The target is an antitoxin Xre-like helix-turn-helix domain-containing protein from Chitinophagaceae.

Target sequence: MAKNIKPKKYNTGSPAAVKVDEPVAEYRATKKRLPVVADYPYRKFEKIAALIPFTQKEWSNILHLSERTLQRYSKDNSSFEGIYVDRILQIEQMIQMGLETFTDAEAFYKWLHREKKVLGQVLNFESLYSTQGIQDITDQLGRIQYGVYT

Starting nanobody, numbered sequentially along the chain: DVQLVESGGGLVNPGGSLRLSCAASGRTSSSSKYGWFRQAPGKEREFVVAISGDGVTVDAVSLEGRFTISRDNAKNTVYLQINSLRPEDTAVYYCASGTDDGLFGAYVSKSYDYWGQGTLVTVSS

The two are predicted to dock like this:
Amino acid sequence: MAKNIKPKKYNTGSPAAVKVDEPVAEYRATKKRLPVVADYPYRKFEKIAALIPFTQKEWSNILHLSERTLQRYSKDNSSFEGIYVDRILQIEQMIQMGLETFTDAEAFYKWLHREKKVLGQVLNFESLYSTQGIQDITDQLGRIQYGVYT
Amino acid sequence: DVQLVESGGGLVNPGGSLRLSCAASGRTSSSSKYGWFRQAPGKEREFVVAISGDGVTVDAVSLEGRFTISRDNAKNTVYLQINSLRPEDTAVYYCASGTDDGLFGAYVSKSYDYWGQGTLVTVSS
Repeated sequence: MAKNIKPKKYNTGSPAAVKVDEPVAEYRATKKRLPVVADYPYRKFEKIAALIPFTQKEWSNILHLSERTLQRYSKDNSSFEGIYVDRILQIEQMIQMGLETFTDAEAFYKWLHREKKVLGQVLNFESLYSTQGIQDITDQLGRIQYGVYT
Repeated sequence: DVQLVESGGGLVNPGGSLRLSCAASGRTSSSSKYGWFRQAPGKEREFVVAISGDGVTVDAVSLEGRFTISRDNAKNTVYLQINSLRPEDTAVYYCASGTDDGLFGAYVSKSYDYWGQGTLVTVSS
């Protein structure tokens, strides 16, 4: 039965499919996913980085890589390891939503630097330095988009 | 400070080609990125193509690869080759130079510190 629960690339999962034992057991393979992620060379990342005026320092903080490492990756067109690819994909989604929400990249960048009080917490540019913070900003962008259309 | 002077603009027929030049002088760096932007009458300045100090390029997808940037560090000159010209390509074309951040923000005009005065390209209708 070809349900969307089956692990197609895009939908690794409804909850049911996803509960393929990643929990404990899977010291095993679940953790080898990083090496299986498709090749993600710096040049591919560079196209995302070109869209938004984040500085090299800001990117280094978002990715948890030193500026020197980013410079080396740029020079050698190195491929990112899977854990960094996950962060890049997350931040790319957020950037796409931001560019849809604001009139241009600079407006979005200024908004990212502004303090935003959401549900008892403060969101700002430094929120992008963690997985949860990126998600919180993405959620806030979603709220802004729906409010504009409703 | 860096000074940028564009040249090579003019009137061309649709379907034609044109090569623009951007002469850079002053405190230039081989590590600097360069970009080409354009501004059609009544429109905002928009990104065309950029090149990093290492020669890597990015372009605006909407331009369908018709615009190619190259650089000659020995001459401190950047080139824009425009092919298959269309009337909507009529614009003032600007050369810009940014600091040593590779292609970070290459699509965004605010990431460039120095700008030329522009050269007009007119594609006859």

Every structure and every gain or loss in binding described here is a computed prediction, with nothing measured.

Step 1. What happens with V58Y, in the nanobody's CDR2 loop?

Result: It comes out far behind the starting design in the prediction. V58 only grazes the target's A50, and with tyrosine there, the model finds no convincing way to dock the nanobody. A large ring may crowd this edge of the interface, though so light a contact hardly explains the loss.

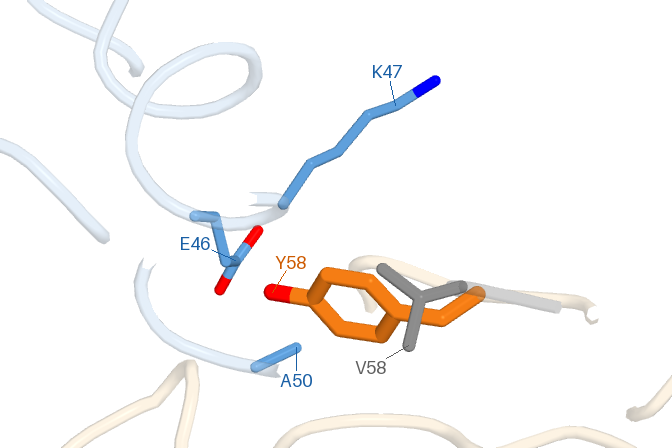
V58Y laid onto the earlier pose, with the old side chain gray, the new one orange and target residues E46, K47 and A50 blue. Here and below, any dashes link polar atoms that lie close in one sampled model; some don't hold up in repeat predictions, and the text doesn't count them.

Step 2. How does the CDR3 substitution L103H fare?

Result: The prediction puts it far behind the starting design, which remains the running best. L103 rests against the target's E46, whereas the histidine variant cannot be placed reliably. Glutamate has a short hydrocarbon stem below its charge, and leucine may fit against it better than a polar ring does.

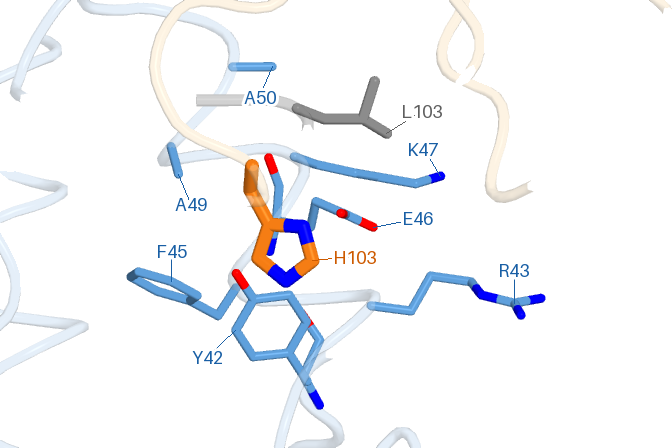
L103H overlaid on the earlier pose, near target residues including R43, F45 and E46.

Step 3. What about A106L, further along CDR3?

Result: This variant also lands far behind in the prediction. A106 makes a backbone-to-backbone hydrogen bond with the target's A50. Leucine has the same backbone atoms, yet yields no dependable complex, so its extra bulk may keep the loop from lying close to the target helix.

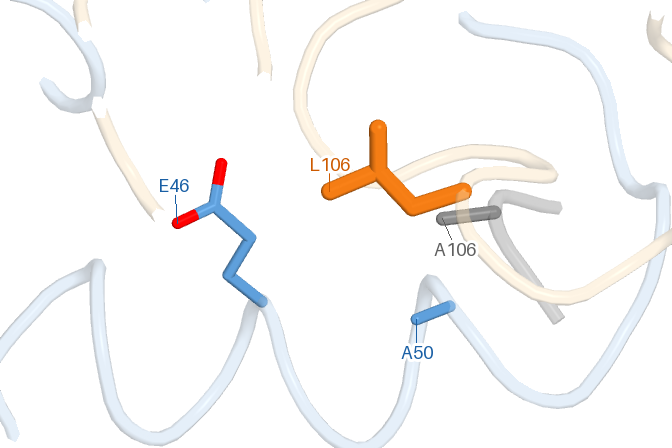
A106L laid onto the earlier pose, beside target residues E46 and A50.

Step 4. What does F104T do, trading an aromatic ring in CDR3 for a small polar side chain?

Result: It comes out far behind the running best in the prediction. F104 nestles among the target's F45, A49, Q56 and W59, a largely hydrophobic pocket. With threonine the docking becomes uncertain, probably because so short a side chain leaves that pocket unfilled.

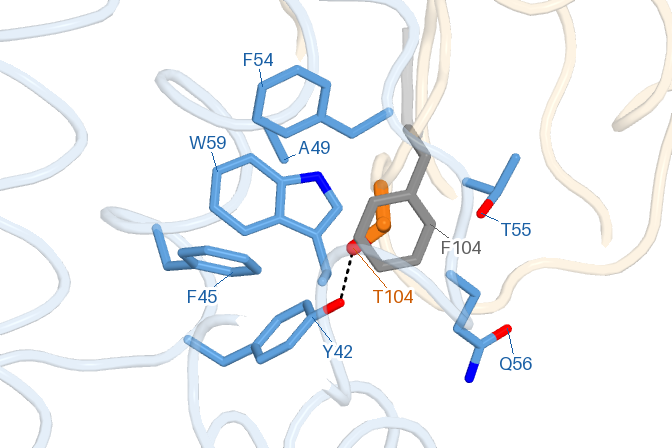
F104T with target residues including F45, A49, Q56 and W59.

Step 5. Does V108I, which adds a single carbon in CDR3, change anything?

Result: Yes, the design falls far behind in the prediction. V108 sits against I52 and P53 in a target loop, and the isoleucine variant has no trustworthy placement. Both side chains are hydrophobic and branch next to the backbone, which points to size as the likely problem.

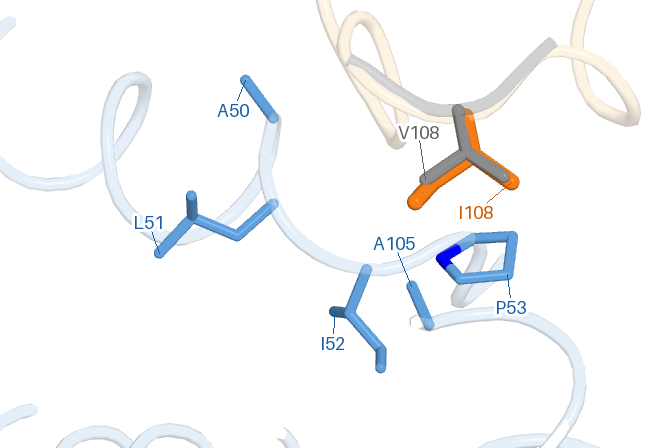
V108I overlaid on the earlier pose, near target residues including I52, P53 and A105.

Step 6. How does CDR3 respond to G105E?

Result: In the prediction, the variant ends up far behind. The backbone of G105 hydrogen-bonds to the backbones of the target's A49 and I52, and no clear binding mode emerges with glutamate. Glycine has no side chain and bends in ways other residues resist, either of which could permit this close approach.

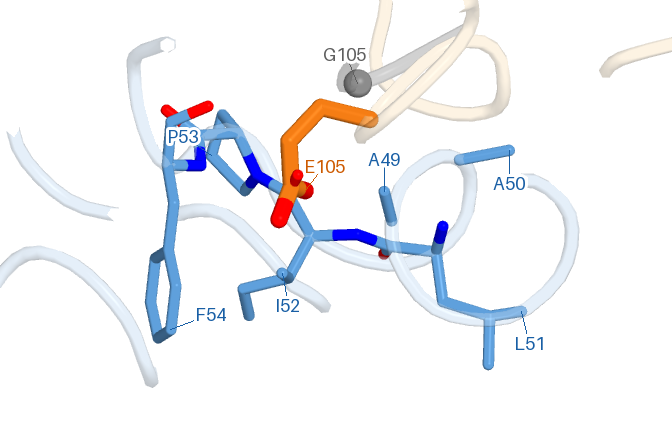
G105E laid onto the earlier pose, with target residues A49 through F54.

Step 7. Back at nanobody position 103, what comes of L103I?

Result: Isoleucine comes out far behind leucine in the prediction. Where L103 leans on the target's E46, its isomer leaves the whole complex in doubt. The two match in size and are similarly greasy, so the position of the branch seems to matter, perhaps through its effect on the loop's shape.

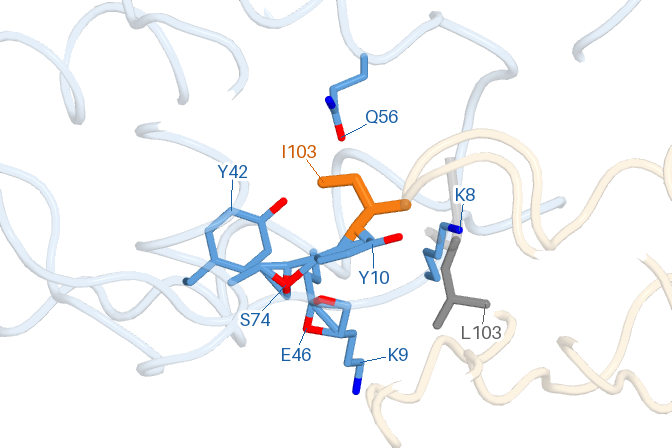
L103I with target residues including Y42, E46, Q56 and S74.

Step 8. And L103W, a much larger side chain at the same spot?

Result: The prediction leaves it far behind, so the starting design is still the running best. No credible interface appears to replace leucine's contact with the target's E46. Taken with histidine and isoleucine, this suggests that the position depends on leucine's particular shape.

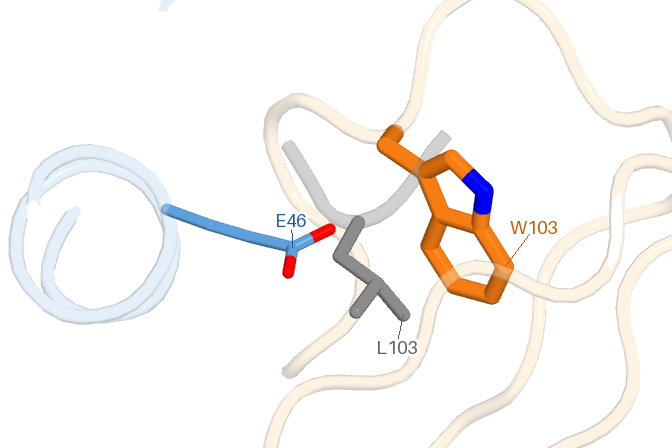
L103W beside target residue E46.

Step 9. What happens when F104Y adds a hydroxyl to the ring in CDR3?

Result: It comes out ahead in the prediction and becomes the running best. Y104 keeps phenylalanine's contacts with the target's F45, A49, Q56 and W59, and adds a hydrogen bond to the target's Y42. Unlike threonine, tyrosine can fill the pocket while offering a polar group at its tip, a plausible source of the gain. The nanobody also shifts on the target, so the new bond may not be the whole explanation.

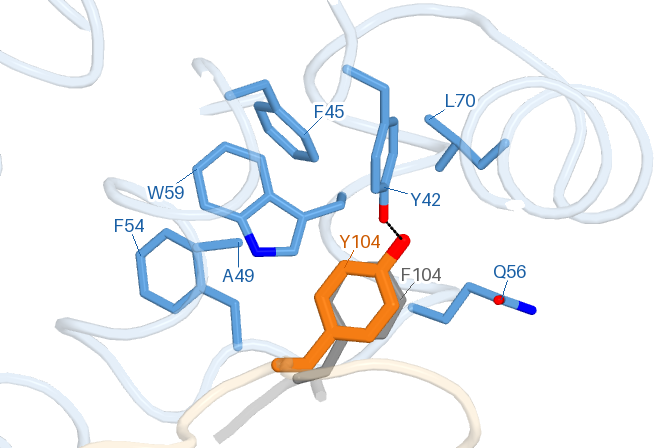
F104Y among target residues including Y42, F45, A49, Q56 and W59.

Step 10. With F104Y carried forward, how does V56Y in CDR2 do?

Result: The prediction places it ahead, and the running best is now V56Y/F104Y. Both valine and tyrosine lie against the target's R43, so the partner is unchanged. An aromatic ring offers arginine a broader surface and can interact favorably with its positive charge, which may account for the improvement.

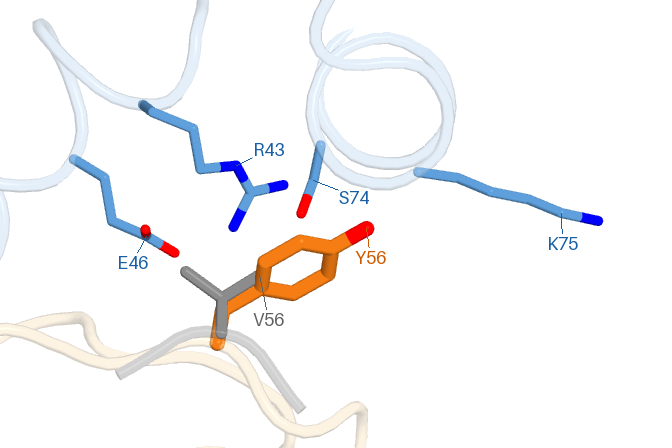
V56Y with target residues R43, E46, S74 and K75.

Step 11. What does a flexible, unbranched side chain do in CDR3, with V108M?

Result: It drops the design far behind the running best in the prediction. In the current design V108 touches the target's P53, while methionine reaches the target's I52, P53, A105 and E106. Touching more of the target is no guarantee of a better fit. As with isoleucine, the added volume may disturb how the rest of CDR3 sits.

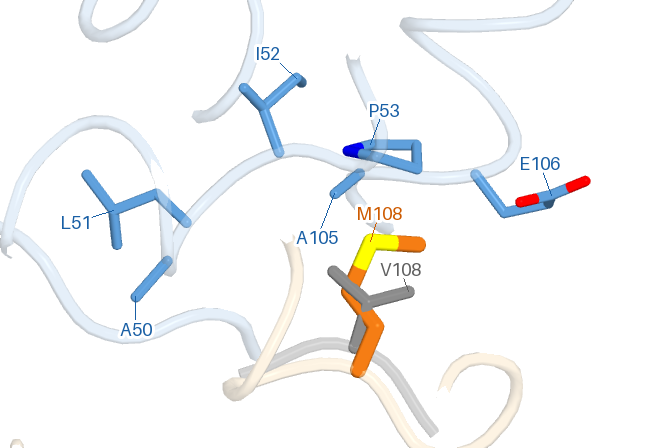
V108M with target residues including I52, P53, A105 and E106.

Step 12. How about Y107K, which replaces a CDR3 ring with a positively charged chain?

Result: Lysine comes out ahead in the prediction, making V56Y/F104Y/Y107K the running best. Like tyrosine, K107 hydrogen-bonds through its backbone to that of the target's A50 and lies against the target's A50 and L51, presumably using its hydrocarbon stem. Next door, the nanobody's V108 gains a contact with the target's A105. The loop may be settling more favorably, but the unchanged contacts at 107 do not themselves explain the gain.

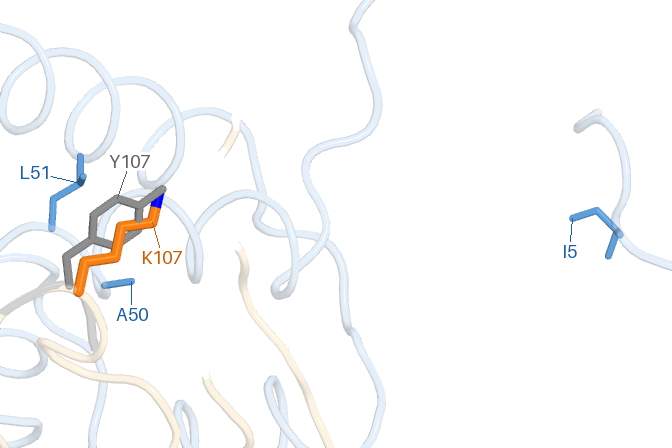
Y107K with target residues I5, A50 and L51.

Step 13. On this new background, what is the effect of V108L?

Result: The variant finishes far behind in the prediction. V108 now contacts the target's I52 and A105, and leucine keeps both while adding the target's L51 and P53. This echoes methionine: a larger hydrophobic residue spreads over more surface, yet seems to suit the space less well.

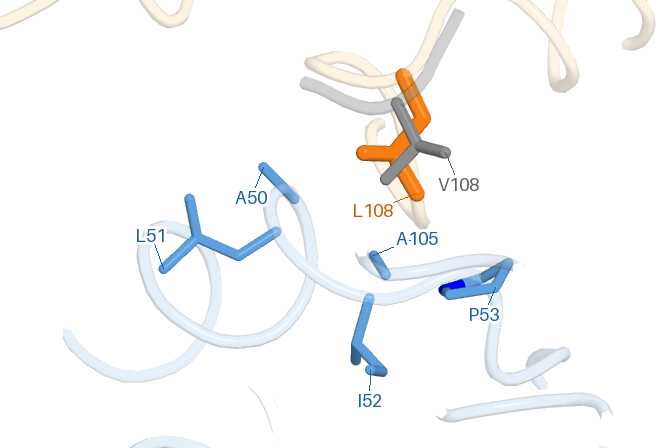
V108L with target residues A50, L51, I52, P53 and A105.

Step 14. Where does A106I leave the design?

Result: Far behind the running best in the prediction. The nanobody's A106 still makes its backbone hydrogen bond to the target's A50, but isoleucine gives no reliable docking. Leucine behaved the same way, so this stretch of CDR3 probably needs a small residue.

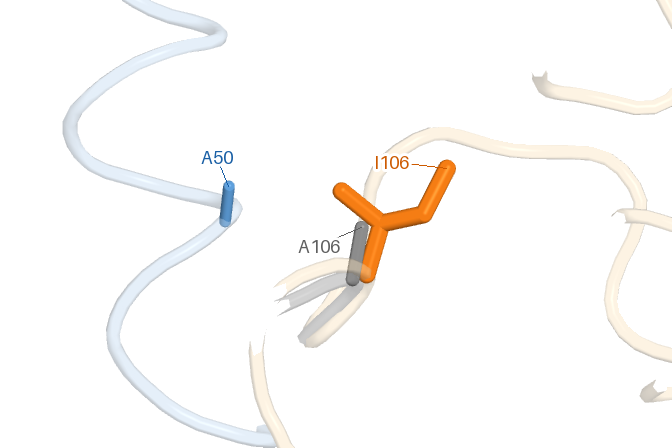
A106I laid onto the earlier pose, next to target residue A50.

Step 15. What if V108D puts a compact, negatively charged residue in CDR3?

Result: It comes out far behind in the prediction. Valine's contacts with the target's I52 and A105 give way to a complex the model cannot settle on. Aspartate is close to valine in size, so chemistry is the likelier cause here. Burying a charge against nonpolar residues is costly, and the target's nearby E106 could repel it.

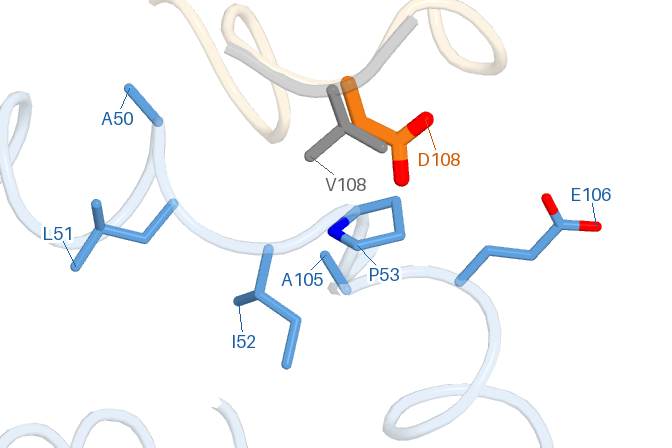
V108D with target residues including I52, P53, A105 and E106.

Step 16. How does G105T, a modest and uncharged addition to CDR3, compare?

Result: The prediction has it far behind the running best. G105 holds its backbone against those of the target's A49 and I52, while the threonine variant lacks a well-defined position on the target. Since threonine is neutral, charge alone is unlikely to explain the earlier loss with glutamate.

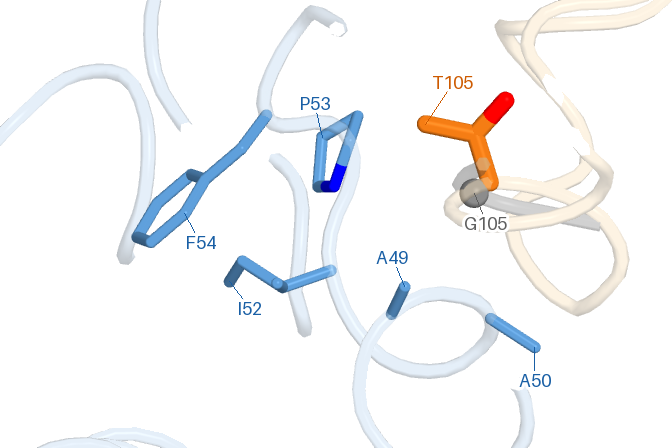
G105T overlaid on the earlier pose, near target residues including A49, I52 and P53.

Step 17. What about an aromatic ring there, with G105F?

Result: This too trails far behind in the prediction. Glycine's backbone hydrogen bonds to the target's A49 and I52 are not replaced by any convincing arrangement. The neighboring target residues are mostly hydrophobic, but there appears to be no room for a ring to exploit them.

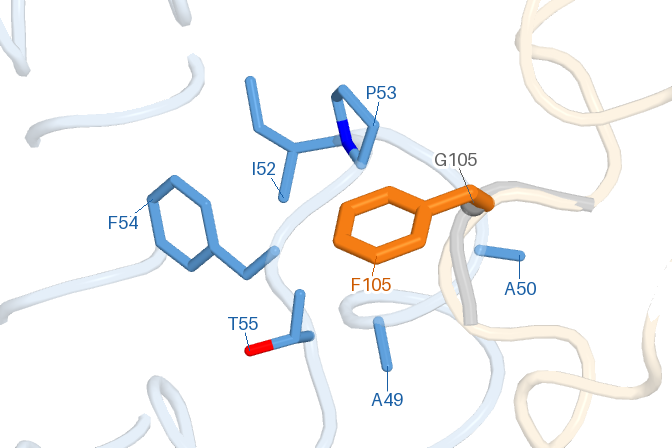
G105F laid onto the earlier pose, near target residues including A49, I52 and F54.

Step 18. How does the aliphatic substitution G105I turn out?

Result: It comes out far behind in the prediction, and the running best is unchanged. Once again, replacing the glycine that bonds to the target's A49 and I52 leaves the docking unresolved. Charged, polar, aromatic and aliphatic replacements all fare alike, suggesting that the loop relies on glycine's small size or backbone freedom.

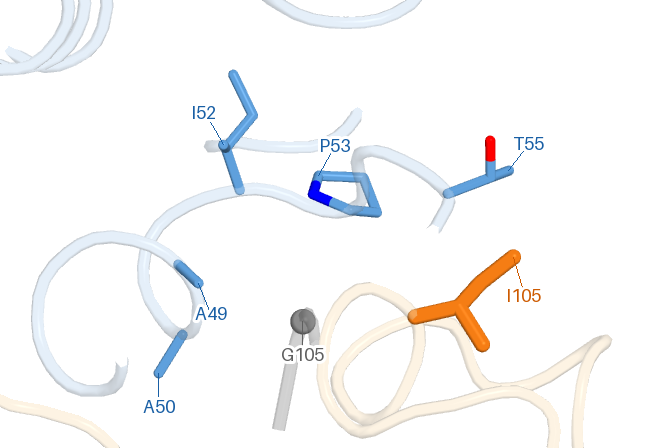
G105I with target residues A49, A50, I52, P53 and T55.

The best design overall is V56Y/F104Y/Y107K, which comes out far ahead of the starting nanobody in the prediction and has a confidently modelled interface.

Final sequence: DVQLVESGGGLVNPGGSLRLSCAASGRTSSSSKYGWFRQAPGKEREFVVAISGDGYTVDAVSLEGRFTISRDNAKNTVYLQINSLRPEDTAVYYCASGTDDGLYGAKVSKSYDYWGQGTLVTVSS

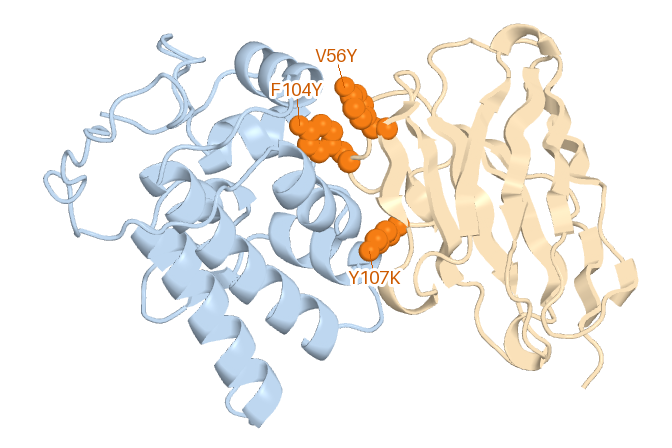
The whole final complex, with the target pale blue, the nanobody pale orange and the side chains that differ from the start as orange spheres.

For this target, the predictions favor an interface carried by nanobody CDR3 residues 103 to 108. Position 104 calls for an aromatic ring in the pocket formed by the target's F45, A49, Q56 and W59, preferably tyrosine, which also hydrogen-bonds to the target's Y42. Glycine at 105 and alanine at 106 suit the close backbone pairing with the target's A49, A50 and I52. Position 107 continues that pairing, with lysine preferred to tyrosine. On either side, the predictions favor leucine at 103 against the target's E46 and valine at 108 against the target's I52 and A105.

Around this core, tyrosine is favored at CDR2 position 56, where it lies against the target's R43 and, in the final model, hydrogen-bonds to the backbone of the target's K75. The nanobody's V58 rests on the target's A50, and its K110, which was never varied, meets the target's E106.

The predictions argue against adding a side chain at nanobody position 105, adding bulk at 58, 106 or 108, putting a negative charge at 108, or removing the ring at 104. Even the conservative substitutions L103I and V108I fall far behind, so these flanking positions appear to need a particular shape as well as a hydrophobic side chain.